Designing a minibinder for a DUF1579 domain-containing protein

A phenylalanine on a loop marks one end of the binding site on this target, a DUF1579 domain-containing protein from Sphingomonadales. From there the site crosses several strands to a loop bearing a methionine and two prolines. All structures and binding effects described here are inferred by computation, not observed in experiments.

Target sequence: MPLPNMSGVRDFDFLHGKWRVTHHTLKGRLVGATQWEVAEGIDIVRPAFRGWGNSGRFMRLIDGEPYEGMPIRLYNPRDARWRIYWLDTLDQRMEPPLVGGFKDGKGLFYGEDQLRGKAIKTRFTWSKITSNTARWDQSFSDDSGKNWELNSVMDFRRDNSLPDNPVFPLPA

Starting binder, 65 residues: MSRRRRRRLIRLEEEAEESMEGQPESVREAARDFFEAILNNGFDDRDLELAAIFVAAAKRSREQQ

This is the structural model for those sequences.
């Protein structure tokens, strides 16, 4: 009888807590865009599911309007992989989940989605992880993973002085 | 309260599966994995709230297709 593989269950522990986030986004996805925009946000990440996962509350302004995303991350010991579900409670749309894990201090996750009616592949990476920093990025492919366009980067900086339940306008 | 909590999670899973009718099998499988992981790993009332939010998002995604 195979035993569950628990080796990855702590891989997201670094992300628990309160973070300021610098968010760089490409102005156009899979259209050859070269211009980026930058905004500041926060993310509050709490353990959930009896320690087998977590949830986040990512908050920023998009075009001057409040945006809130809620990633939910769950470890499954049967395949030793994490699943990342991104919920957008303001738009109330569930994005398709990404599946992956960590190796040598870096996270790599893949998923599938649609963009303008066309099938795409999605990729998250987690890198530059220390006790007080992390980086997340997102890339899309419209050619089955042959070429990837980076379109979003979040640079996380831990800030324990942030409120547990922030509201807009976000603390300076 | 564990039997009532477990029954509620099972109902939420059924709602999510119904709401994801017509989605690709990979997406439907990922939703089933979500509920199986929660059920097998243990959960509290806050986790049930997260699952309910998941189901609400799934219902709205179907309505927008």

The binder meets the target mainly through its second and third helices. Each trial alters the reference, meaning the best design so far, and is compared with it. Substitutions are always in the binder, and the partners they contact are target residues.

Trial 1 is Val27Leu in helix 2, where valine only grazes the target's Pro96. The variant ranks higher and becomes the reference. Leucine rests against both Met94 and Pro96, so its extra length probably lets it reach a nonpolar patch that valine falls short of.

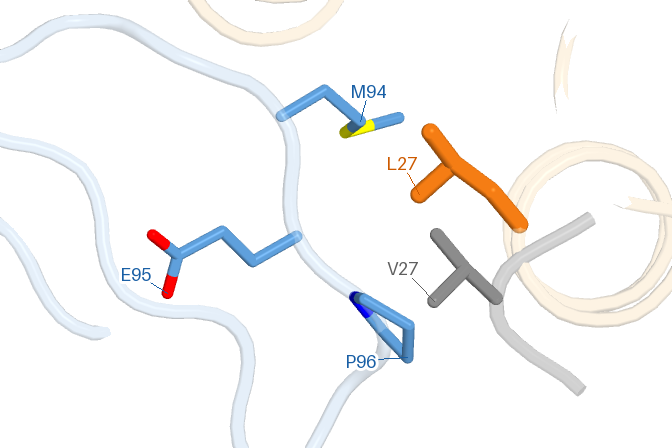
Val27Leu beside Met94, Glu95 and Pro96, with the old side chain gray, the new one orange and target residues blue. The close-ups each come from a single predicted structure, whose polar contacts are dashed; some don't hold up in repeat predictions, and the text doesn't count them.

Trial 2 combines Phe34Met + Asn41Gln + Leu50Gln. In helix 2, Phe34 lies on Ile72, Leu74 and Tyr85, and Asn41 on Trp52; in helix 3, Leu50 meets Phe49 and Ser55. Predicted binding is far weaker, and no reliable complex emerges. Lost hydrophobic contact is a plausible cause, but the substitutions cannot be separated here.

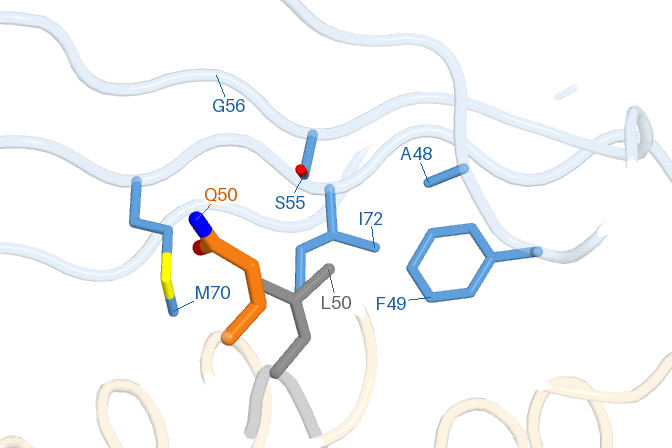
Leu50Gln near the target's Phe49, Ser55, Met70 and Ile72.

Trial 3 makes Phe34Arg alone, replacing the ring that covers Ile72, Leu74 and Tyr85. It ranks far lower, with no dependable placement of the binder. This greasy patch probably offers little to offset the cost of burying a charge.

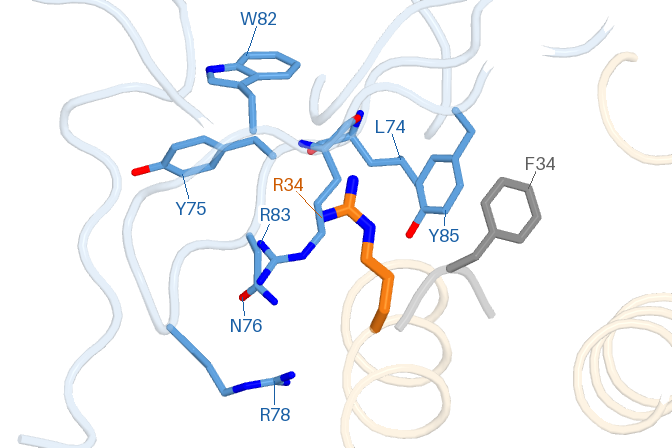
Phe34Arg, laid onto the reference pose, near the target's Leu74, Arg83 and Tyr85.

Trial 4 is Phe54His + Arg60Ala in helix 3. Phe54 contacts Tyr85 and Met94, while Arg60 hydrogen-bonds to Gln92. The calculation strongly disfavors the pair and leaves the binding mode uncertain. The smaller, more polar histidine may suit that surface poorly, though losing the arginine could also matter.

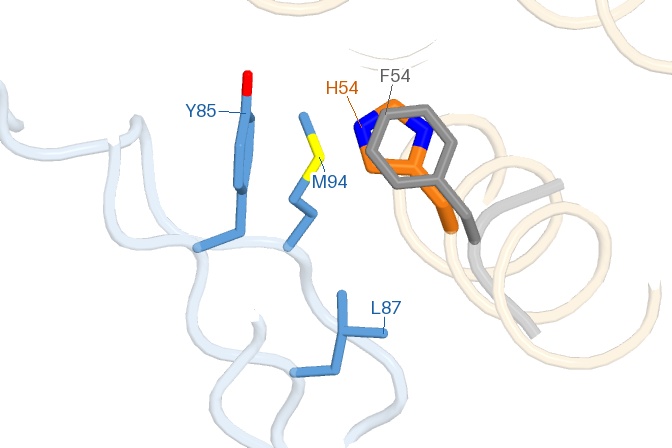
Phe54His with the target's Tyr85, Leu87 and Met94.

Trial 5, Gln64Ile, changes a residue at the end of helix 3 that leans on Arg93 and hydrogen-bonds to it. The ranking is essentially unchanged, and the reference stays. Isoleucine keeps the contact without the hydrogen bond, suggesting that this bond contributes little.

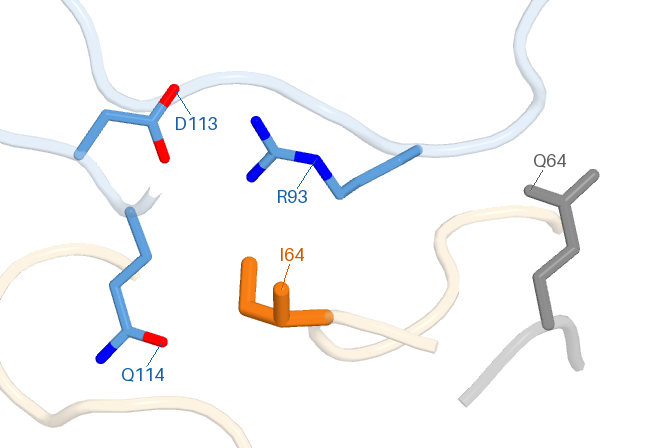
Gln64Ile near the target's Arg93, Asp113 and Gln114, with the old binder laid onto the new pose.

Trial 6 brings Leu27Pro + Asn41Tyr + Leu50Phe. Leu27 sits against Met94 and Pro96, Asn41 against Trp52, and Leu50 against Phe49 and Ser55. The design ranks far lower and cannot be positioned with confidence. Proline may disrupt helix 2, and either new ring may crowd the interface.

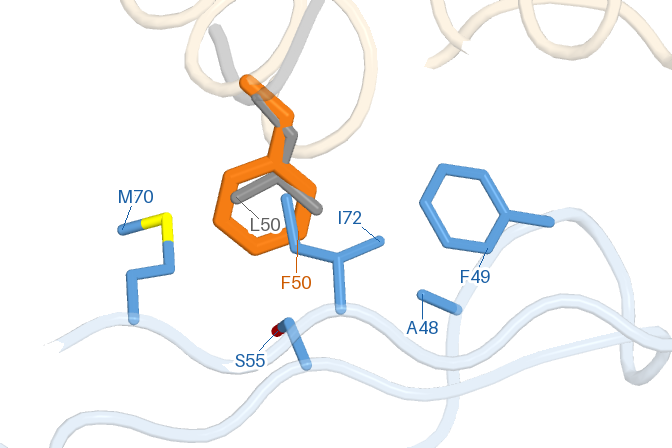
Leu50Phe among the target's Phe49, Ser55, Met70 and Ile72.

Trial 7 is Ile38Asn + Ala57Pro. Ile38 in helix 2 touches Phe49, and Ala57 in helix 3 touches Gln92 and Arg93. Predicted binding is much weaker, with no trustworthy structure to inspect. Proline lacks the backbone NH that a helix needs, and asparagine is a polar neighbor for a phenyl ring, so either could be responsible.

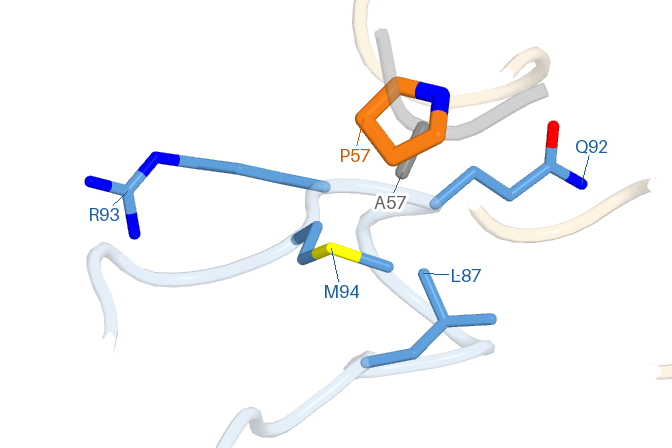
Ala57Pro beside the target's Leu87, Gln92, Arg93 and Met94.

Trial 8 tests Ala31Gly + Ile53Leu. Ala31 in helix 2 has no consistent partner, while Ile53 in helix 3 meets Met70. The variant ranks about level with the reference and is not kept. Gly31 likewise lacks a partner and Leu53 merely brushes Leu87, which suggests that the Met70 contact is dispensable.

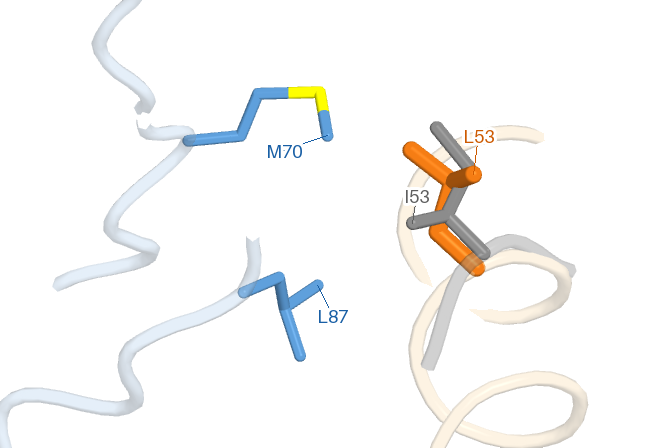
Ile53Leu with the target's Met70 and Leu87.

Trial 9 is Asp47Leu in helix 3. The aspartate lies against Phe49 and hydrogen-bonds to its backbone. This substitution is heavily disfavored by the calculation, which finds no convincing arrangement. A leucine side chain cannot accept a hydrogen bond, so the likely loss is a polar anchor that locates the helix on the target's loop.

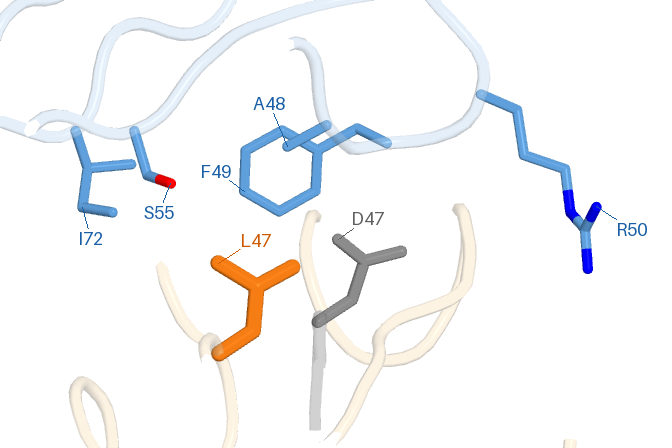
Asp47Leu beside the target's Ala48, Phe49 and Arg50.

Trial 10 combines Glu36Tyr + Asn41His + Leu50Ala. Glu36 in helix 2 forms a salt bridge with Arg78, Asn41 touches Trp52, and Leu50 touches Phe49 and Ser55. The result ranks far lower. Tyr36 hardly reaches Arg78, and Ala50 only skims Met70, Ile72 and Leu87, while His41 keeps Trp52 and hydrogen-bonds to the Tyr75 backbone. The lost charge pair and leucine contacts may outweigh that new bond.

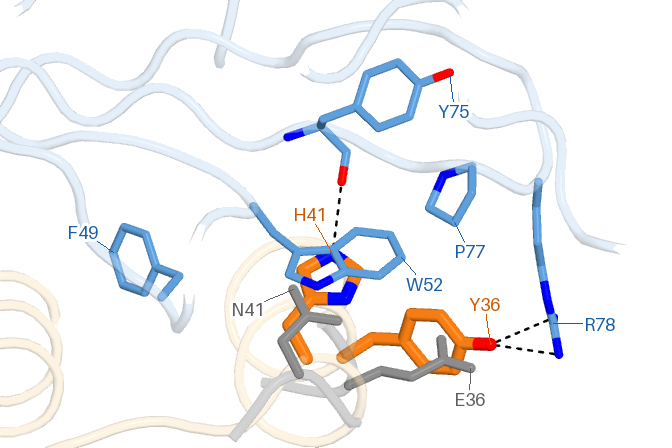
Asn41His and Glu36Tyr near the target's Trp52, Tyr75 and Arg78.

Trial 11 is Asn40Leu + Phe54Tyr. Asn40 in helix 2 makes no lasting contact, and Phe54 rests on Tyr85 and Met94. Predicted binding is far stronger, and both substitutions enter the reference. Leu40 now lies along Arg78, and Tyr54 keeps the partners phenylalanine had. Nearby, the binder's Glu36 gains a hydrogen bond to Asn76, Asn41 gains one to the Tyr75 backbone, and Ile38 reaches Leu74, while helix 3 loses some contact with Gln92. Helix 2 seems to seat more closely, but neither substitution can be credited alone.

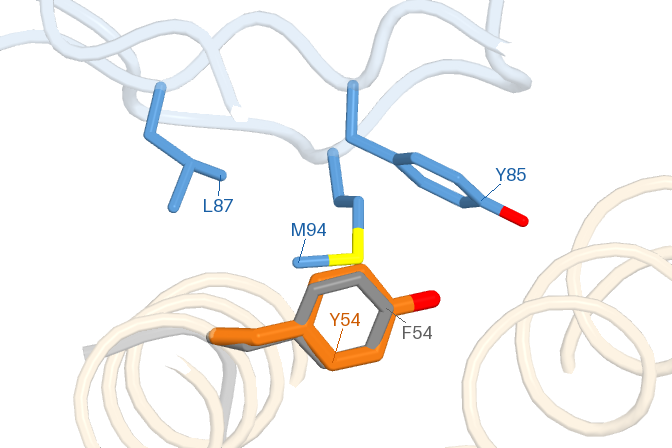
Phe54Tyr with the target's Tyr85, Leu87 and Met94.

Trial 12 makes Leu50Pro + Ala57Ile + Arg60His along helix 3. Leu50 contacts Phe49 and Ser55, whereas Ala57 now only grazes Leu87 and Met94, and Arg60 grazes Gln92. The calculation strongly disfavors this set and settles on no clear complex. Proline within the helix is the obvious suspect, although it is not tested alone.

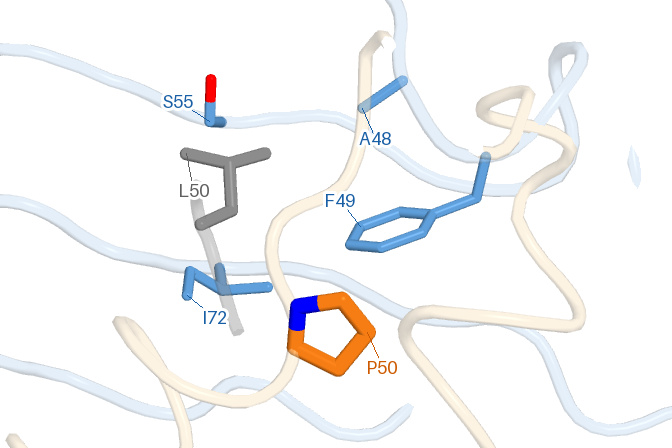
Leu50Pro, laid onto the reference pose, near the target's Phe49, Ser55 and Ile72.

Trial 13 is Ile38Ala + Ile53Ala + Gln64Ala. Ile38 touches Phe49 and Leu74, Ile53 brushes Leu87, and Gln64 now lies against Gln92. The design ranks higher, and all three are carried forward. Ala38 still meets Phe49, while the other new alanines make only faint contact. The binder's Phe43 takes over from Leu50 against Phe49, and its Asp47 adds contact with Ala48. A better fit around that loop, or alanine's preference for helices, could explain the shared gain.

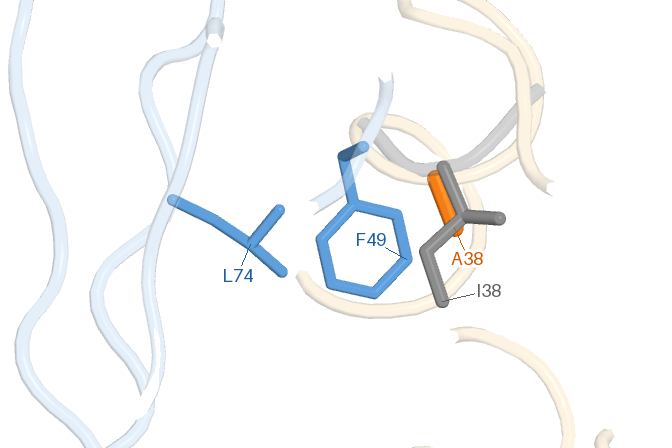
Ile38Ala with the target's Phe49 and Leu74.

Trial 14, Asp33Glu, lengthens a helix 2 residue that forms a salt bridge with Arg83. Predicted binding is weaker. Glutamate keeps the bridge and the binder's Leu50 regains Phe49, so the contacts do not explain the drop.

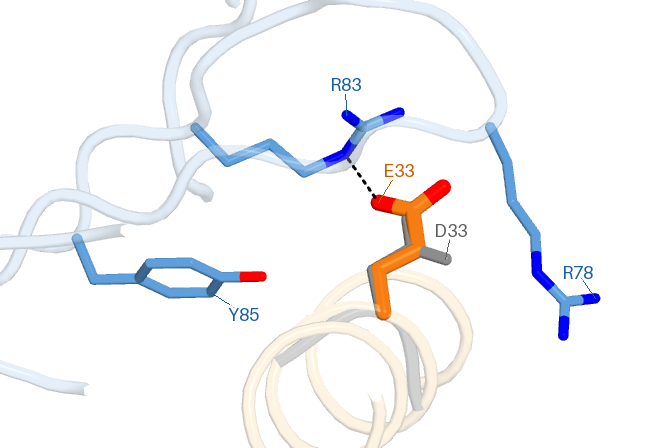
Asp33Glu near the target's Arg78, Arg83 and Tyr85.

Trial 15 is Asp33Glu + Ala51Ile, changing the partner of Arg83 together with a helix 3 alanine that has no regular target contact. It ranks far lower, and the binder's placement becomes unreliable. Since the fall exceeds that for Asp33Glu alone, Ile51 probably adds harm, perhaps by crowding the binder's own helices.

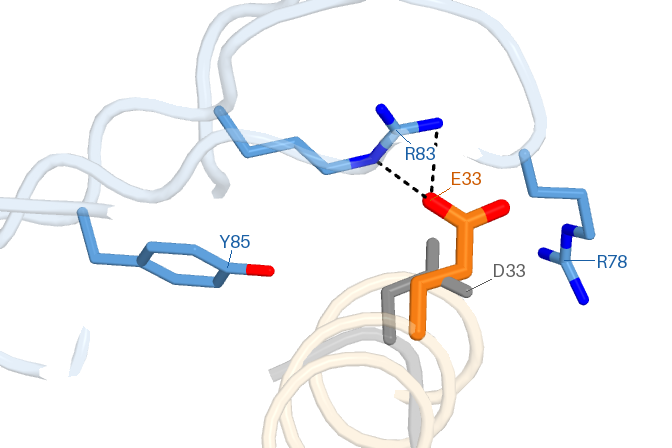
Asp33Glu in the paired variant, with the target's Arg78, Arg83 and Tyr85.

Trial 16 makes Asn41Gln alone. By now Asn41 lies against Trp52, hydrogen-bonds to the backbones of Trp52 and Tyr75, and bonds through its own backbone to Arg50. Predicted binding is much weaker. Glutamine touches Phe49 and Trp52 but retains only the Tyr75 hydrogen bond, and the binder's Leu40 loses a contact with Pro77. The extra methylene apparently puts the amide out of register with its partners.

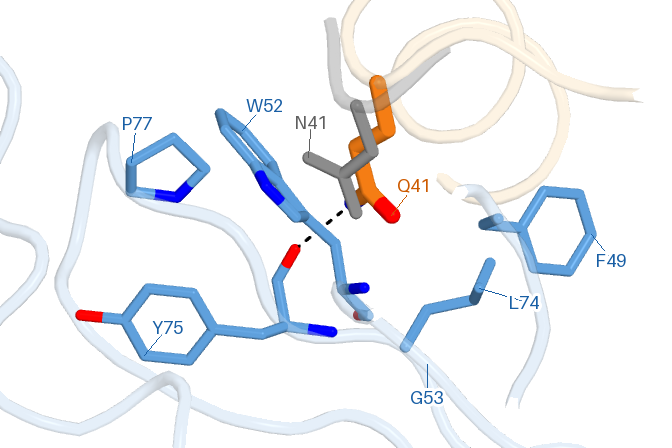
Asn41Gln among the target's Phe49, Trp52, Tyr75 and Pro77.

Trial 17 is Leu27Val + Ala37Thr in helix 2. Leu27 contacts Met94 and Pro96, and Ala37 sits against Leu74 and Asn76. The pair ranks far lower. Val27 keeps only Pro96, and Thr37 trades Asn76 for Trp52. The hydrogen bonds from Glu36 to Asn76 and from Asn41 to the Trp52 backbone also disappear. Valine undoes the substitution favored in trial 1, and the branched threonine may additionally push its neighbors out of position.

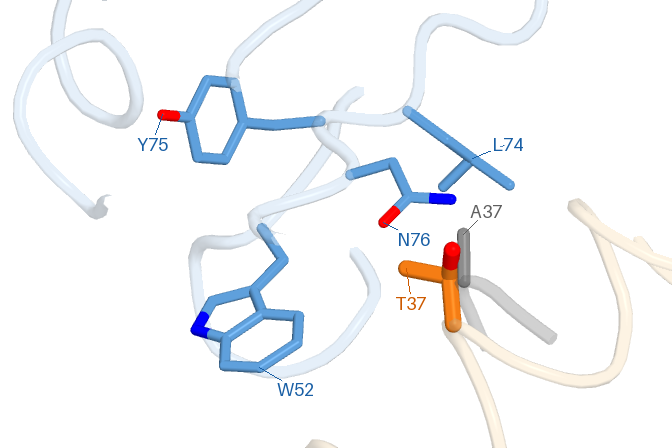
Ala37Thr with the target's Trp52, Leu74, Tyr75 and Asn76.

The best design overall is the one from trial 13, carrying Val27Leu + Ile38Ala + Asn40Leu + Ile53Ala + Phe54Tyr + Gln64Ala. It ranks far above the start, and its interface is predicted with confidence.

Final binder: MSRRRRRRLIRLEEEAEESMEGQPESLREAARDFFEAALLNGFDDRDLELAAAYVAAAKRSREAQ

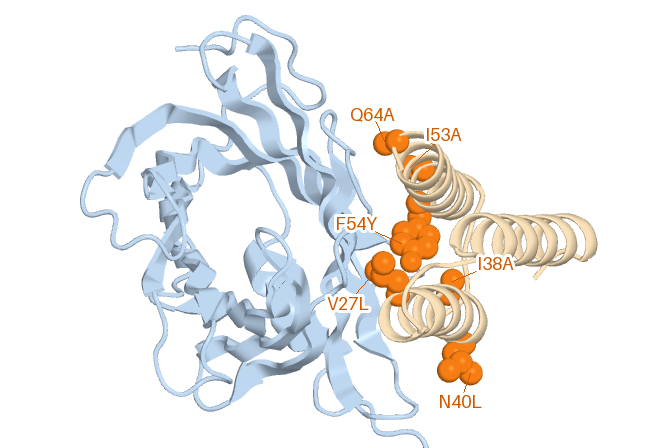
The whole final complex, with the target pale blue, the binder pale orange and side chains that differ from the start as orange spheres.

For this target, the predictions favor a hydrophobic center flanked by closely fitted polar contacts. On the binder, that means phenylalanine at 34 over the target's Ile72, Leu74 and Tyr85, and a leucine at 27 long enough to reach Met94 as well as Pro96. Tyrosine at 54, against Tyr85, Leu87 and Met94, is favored together with leucine at 40 beside Pro77. The preferred polar anchors are short: Asn41 for the target's Trp52 and Tyr75 backbones, Asp47 for its Phe49 backbone, and Asp33 for its Arg83.

The binder's Glu36, which pairs with the target's Arg78, also looks worth keeping, as do Ala37 and Leu50, although these are changed only in combination. Alanine serves at 38, 53 and 64, and the latter two accept other side chains with little effect. The predictions argue against a positive charge at 34, a nonpolar residue at 47, and lengthening 33 or 41 even by one carbon. With less certainty, they also argue against extra bulk at 37 or 51 and proline within the contacting helices.